A minibinder against a Methanomicrobiales recombinase

Our target was a recombinase from Methanomicrobiales. The site was a surface formed by several helices, their neighboring loops and the end of the chain.

Target sequence: MTSEDYEDECEDIELYNENLLSEYKDYLTEKGLTPRTVDKHISNVEFFINDYLMDNEGLEARDGVSEIGVYLGYWYIRKGCWSGPAAIKENASSLKKFYQFMLGKGEISKEDFDDLKEAIKESMPEWIATVKRYLDEDIEDMDEVWGF

The starting binder, 67 residues long: MKPEDREALQELIRKAKTAEEVEELIRLFREALGEELTPKDYAFLLAGQNDSAQRRRVVEAVKEVRQ

Backbone model:
Amino acid sequence: MTSEDYEDECEDIELYNENLLSEYKDYLTEKGLTPRTVDKHISNVEFFINDYLMDNEGLEARDGVSEIGVYLGYWYIRKGCWSGPAAIKENASSLKKFYQFMLGKGEISKEDFDDLKEAIKESMPEWIATVKRYLDEDIEDMDEVWGF
Amino acid sequence: MKPEDREALQELIRKAKTAEEVEELIRLFREALGEELTPKDYAFLLAGQNDSAQRRRVVEAVKEVRQ
């Protein structure tokens, strides 16, 4: 794959993501969520699919369903200047809702969605512990921060 | 290590069933790439494991390879 081919694929994914987010926004609005709540979910999902997945070789949104562990357990903690336990929980909720929508569209399998739910359940305590260690001024050893 | 190499190693580790298998995979990648894995590489690999048992295997394996 040439550099030019890679750039074209990323542009296609970015356009797809723009349309996907517009569709998802309409979906959430039709479900009766307030504009404030809709905007929050859209912002959280947009950061995931456009910043995280694009930074990691331009993954499509459907392929991101298995990426929540690296995102909330590592990438988001390092990148979100407002990160903390509340932000981790809020983003997990937003991504779970988004991938439930993707399941309904047929973009991911039920197995993919069940694995996502299990990943959140099994990992949330460690994600919370990690972000607390990251923010702790007394912890300077990055190995300790990341759980080693 | 390069993002694609980290992703490849992470996927293989997800299929490993013992800490010893994880250790072997890490050593293989270090040798093949001709470079040491960084603390960020190890943090990435650990975060990518979706259950506590697999996370424990990664922690134990990393402890062994760093000796």

Nothing here was measured: the structures were predicted, and each effect came from comparing computed interfaces. Mutations always refer to the binder, and each variant was judged against the parent sequence, the best design up to that point.

1. F44M, in helix 3, was predicted to boost binding greatly. The starting design could not be placed reliably on the target, whereas Met44 settled against the target's Val70 and Tyr74. A flexible hydrophobic chain probably fitted this patch better than a rigid ring. This variant became the parent sequence.

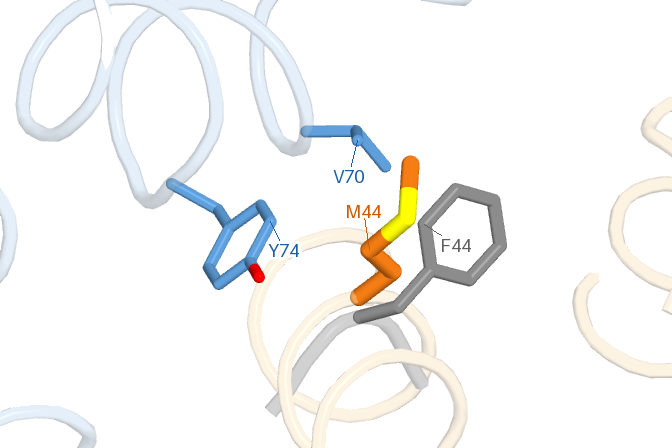
F44M beside target Val70 and Tyr74, with the old side chain gray, the new one orange and target residues blue. Throughout, dashed lines are the polar contacts of just the one model drawn; the text counts only contacts that most of the models share.

2. E7D/L46M was computed to be unfavorable and was dropped. Binder residue 7 remained acidic beside the target's Glu67, while Met46 kept leucine's contact with target Phe148 but lost Gly147. Either mutation could have been responsible, and a new hydrogen bond from binder Arg55 to the target's Glu122 backbone did not compensate.

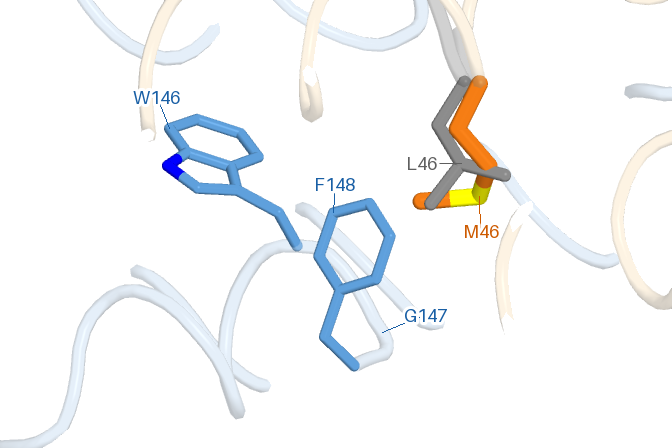
L46M with target Trp146, Gly147 and Phe148.

3. With A47I, the binder was predicted to bind far more weakly, so alanine stayed. Ala47, in helix 3, had rested on the target's Gly73, and the variant had no dependable placement. Glycine lets a neighboring helix approach closely, which presumably left no room for a branched side chain.

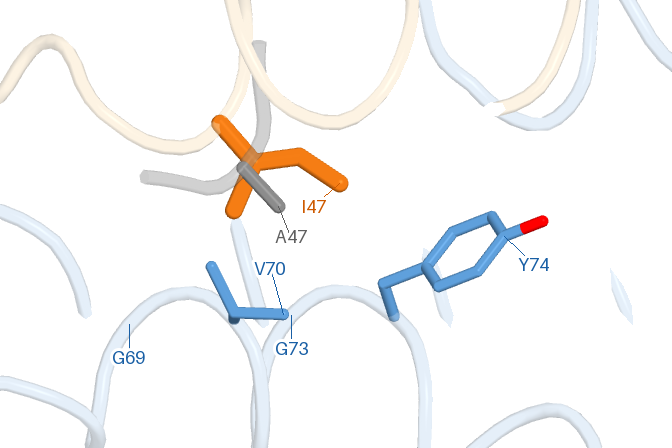
A47I with target Gly69, Val70, Gly73 and Tyr74.

4. M44R/G48Y was predicted to be very harmful and was set aside. Binder Met44 had covered target Val70 and Tyr74, with binder Gly48 just grazing that valine, and now no convincing complex formed. A charge on a hydrophobic patch, a ring in a tight space, or both could explain this.

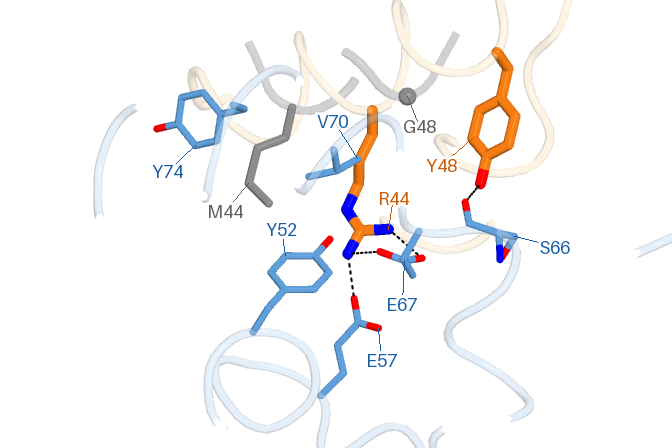
M44R/G48Y with target residues including Glu67, Val70 and Tyr74.

5. E4S/R55Y was predicted to diminish binding sharply, leaving the parent sequence unchanged. Binder Glu4 had sat near the like-charged target Glu57, while Arg55, in helix 4, had hydrogen-bonded to target Ser123 and leaned on Glu126. The variant's position became uncertain. Losing arginine seems the likelier cause, though neither mutation was tested alone.

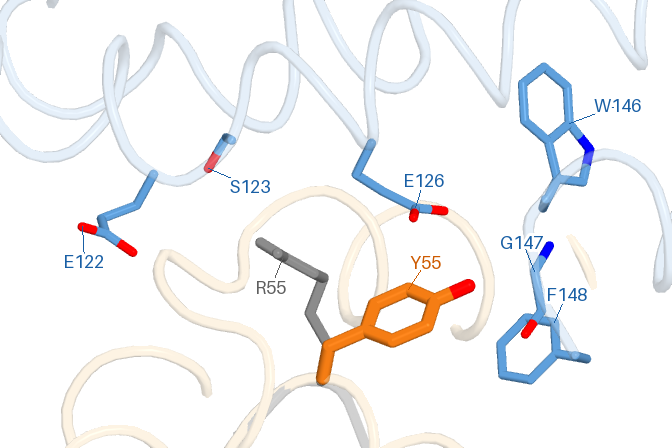
R55Y, laid onto the earlier design's pose, with target residues including Glu122, Ser123 and Glu126.

6. Q10M, in helix 1, was computed to be strongly unfavorable and was not kept. Gln10 had only brushed the target's Val70, yet with methionine the binder could no longer be placed with confidence. So light a contact does not explain the result.

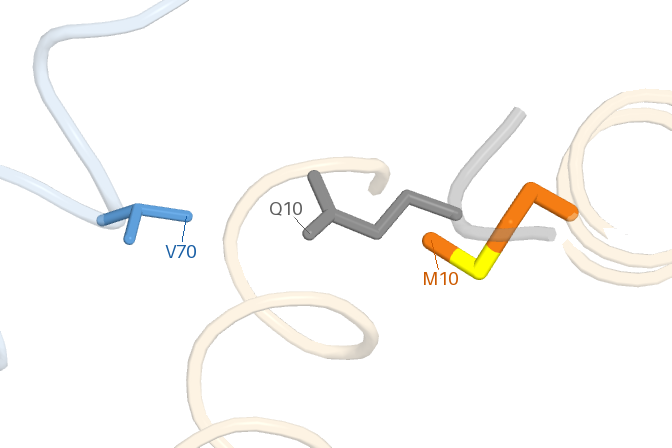
Q10M with target Val70.

7. The E7R variant was predicted to bind much more tightly and became the parent sequence. Glu7, in helix 1, had held a negative charge near the target's Glu67, whereas arginine lay against both that residue and target Leu59. It plausibly replaced repulsion with attraction, while its long chain added packing.

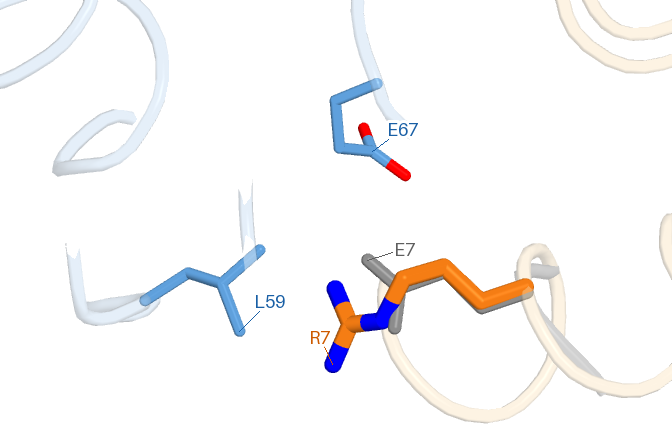
E7R with target Leu59 and Glu67.

8. P39Q was predicted to be harmless but offered no advantage, so proline stayed. Pro39, in helix 3, had lacked a consistent partner, while glutamine reached target Met142 and hydrogen-bonded to Asp143. Meanwhile, binder Arg7 lost its packing against target Glu67, perhaps cancelling the gain.

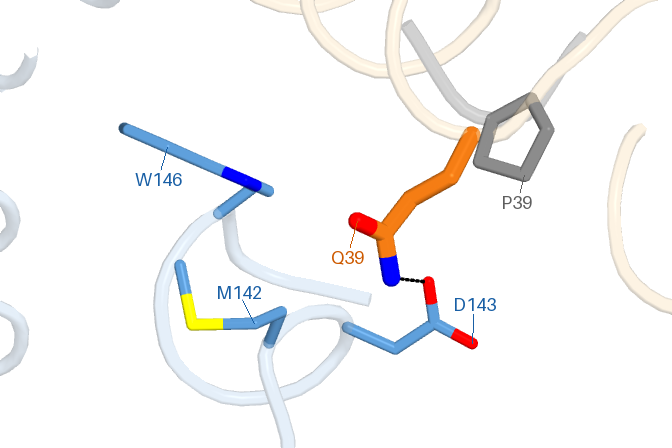
P39Q with target Met142, Asp143 and Trp146.

9. E4D was computed to be neutral and was not adopted. Shortening this helix 1 side chain still left a negative charge near the target's Glu57, so the local chemistry hardly changed.

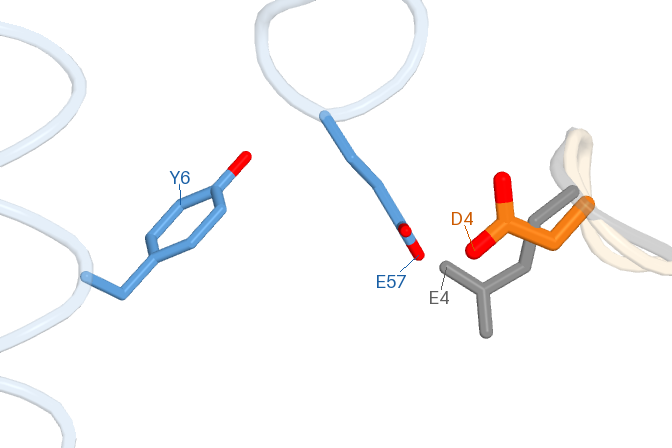
E4D with target Tyr6 and Glu57.

10. K40E/D51T was predicted to be helpful, and both mutations entered the parent sequence. Glu40, in helix 3, lay against target Tyr74 as lysine had. In the following loop, Thr51 skimmed target Glu118 and Glu122, where aspartate had made no lasting contact. Removing a negative charge near those acids may have helped, but neither mutation was isolated. Elsewhere, binder Arg14 gained a hydrogen bond to the target's Ser66 backbone, and binder Arg55 to the target's Glu122 backbone and Ser123, while binder Val59 eased away from target Phe148.

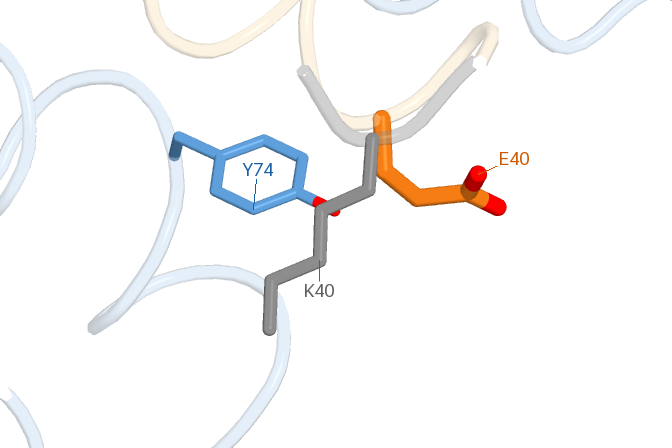
K40E with target Tyr74.

11. P3A/L46K left predicted binding about the same and was not carried forward. Ala3 touched target Asn56 just as proline had. Lys46 retained leucine's contact with target Phe148 and formed a salt bridge with Glu126 and hydrogen bonds to the Trp146 and Gly147 backbones. Binder Val59 also returned to target Phe148. Repulsion from the target's nearby Arg133, or the cost of stripping water from lysine, may have offset these additions.

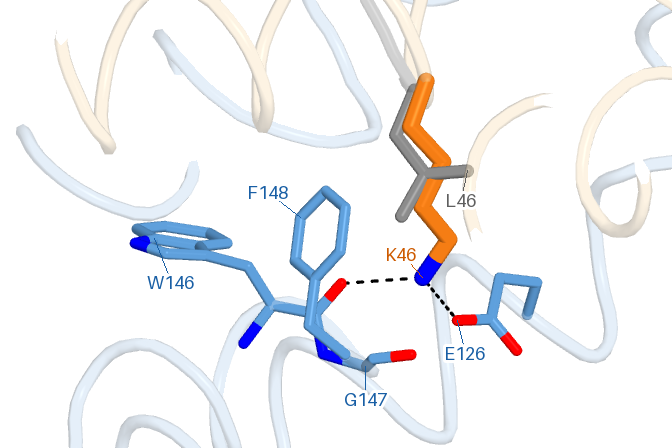
L46K with target Glu126, Trp146, Gly147 and Phe148.

12. N50Q/V62F was predicted to diminish binding and was discarded. Both larger side chains kept their partners, target Ala119 for loop residue 50 and target Phe148 for residue 62 in helix 4. Binder Arg66 gained contact with that phenylalanine, but binder Arg55 lost its packing against target Ser123. Extra bulk at either position may have shifted the fit.

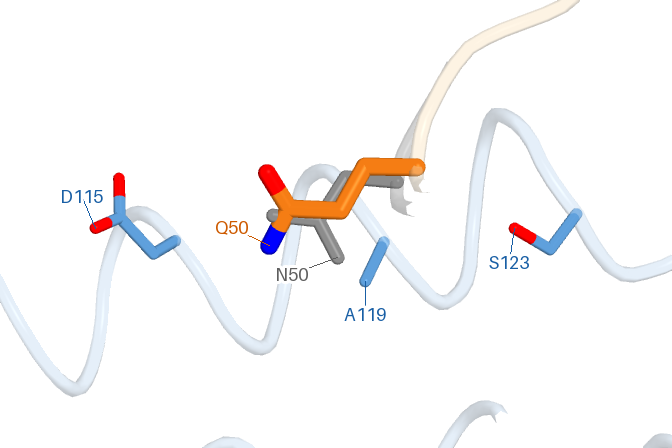
N50Q with target Asp115, Ala119 and Ser123.

13. R6E/R7Q was computed to be highly unfavorable, so both arginines stayed. Binder Arg6 had formed a salt bridge with target Glu67, but glutamate found no stable partner. Gln7 left target Leu59 and Glu67 and only grazed Asn56 and Glu57. Binder Arg14 also lost its backbone hydrogen bond to target Ser66. Together, these changes suggested that helix 1 needed positive charge here.

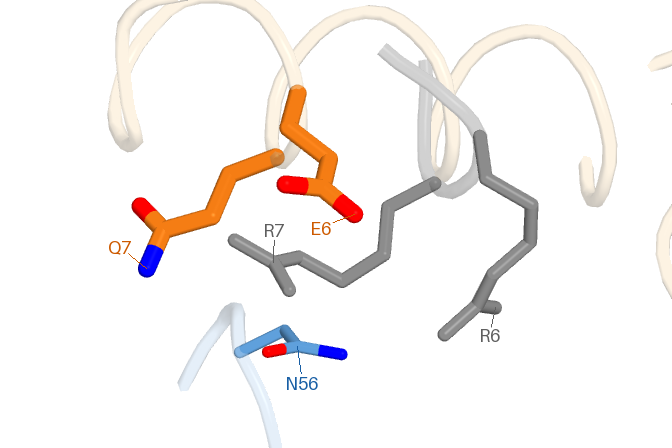
R6E/R7Q near target Asn56, with the old binder laid onto the new pose.

14. E40V was predicted to be harmless, without displacing the parent sequence. Valine rested on the target's Tyr74, as glutamate and lysine had before it. That contact apparently did not require a negative charge.

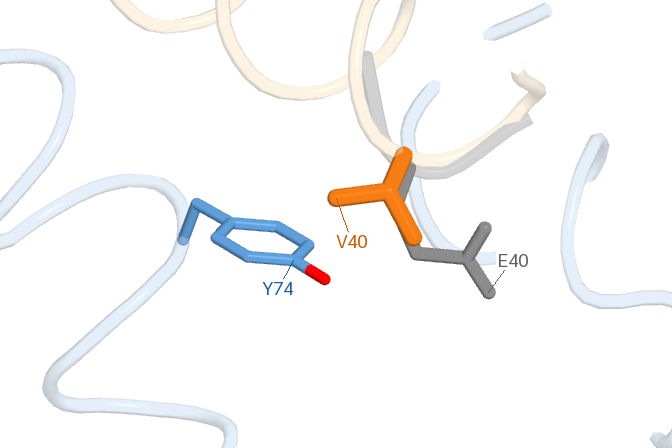
E40V with target Tyr74.

15. For V59L, in helix 4, the computed effect was negligible, and valine was retained. Val59 had scarcely reached target Gly147 and Phe148, whereas the longer leucine sat against Phe148. Closer contact here brought no evident benefit.

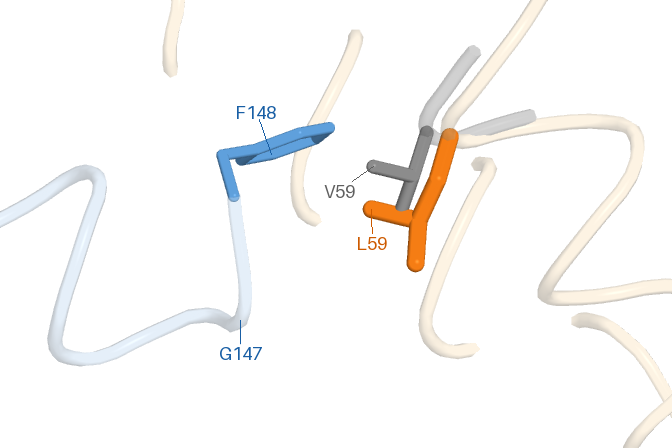
V59L with target Gly147 and Phe148.

16. The R7D variant was predicted to bind far more weakly and was rejected. Arginine's packing against target Leu59 and Glu67 gave way to a negative charge near target Glu57 and Glu67, and binder Arg6 lost its salt bridge. Repulsion would fit both this result and the earlier comparison of glutamate with arginine.

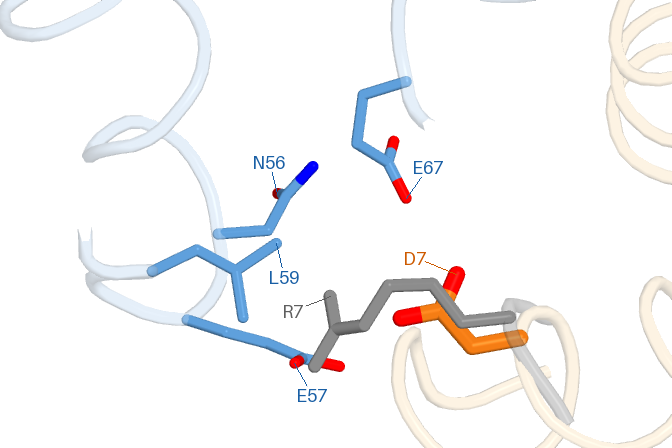
R7D with target Asn56, Glu57, Leu59 and Glu67.

The best design overall carried E7R/K40E/F44M/D51T. It had a confidently modelled interface and was predicted to bind far more tightly than the start.

Its sequence: MKPEDRRALQELIRKAKTAEEVEELIRLFREALGEELTPEDYAMLLAGQNTSAQRRRVVEAVKEVRQ

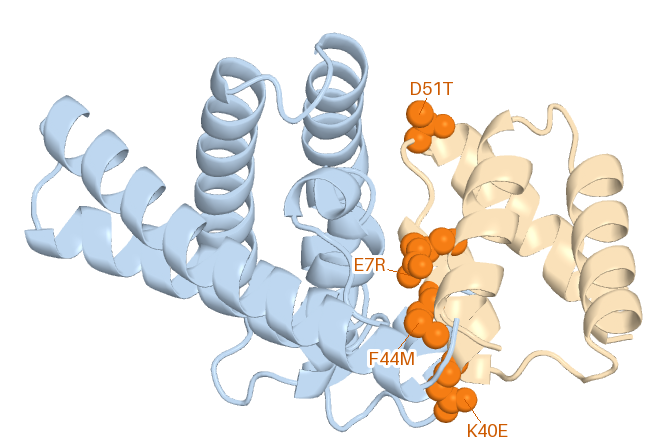
The whole final complex, with the target pale blue, the binder pale orange and side chains that differ from the start as orange spheres.

So what did this target want from a binder? On helix 1, the predictions favored arginines at positions 6 and 7, facing target Glu67. On helix 3, they favored flexible, hydrophobic Met44 against target Val70 and Tyr74, and small Ala47 over target Gly73. Binder Arg14 and Arg55 supplied hydrogen bonds, and Arg66 formed a salt bridge with target Asp143. Binder Tyr42, Leu46 and Val62 gave the target's Phe148 a hydrophobic surface to rest on.

The predictions argued against an acid at binder position 7, phenylalanine at 44, added bulk at 47 and methionine at 10. Replacing Arg55 or enlarging residues 48, 50 or 62 also looked risky, though that evidence came only from paired mutations. Positions 39, 40 and 59 were more forgiving, and extra contacts alone did not ensure tighter predicted binding.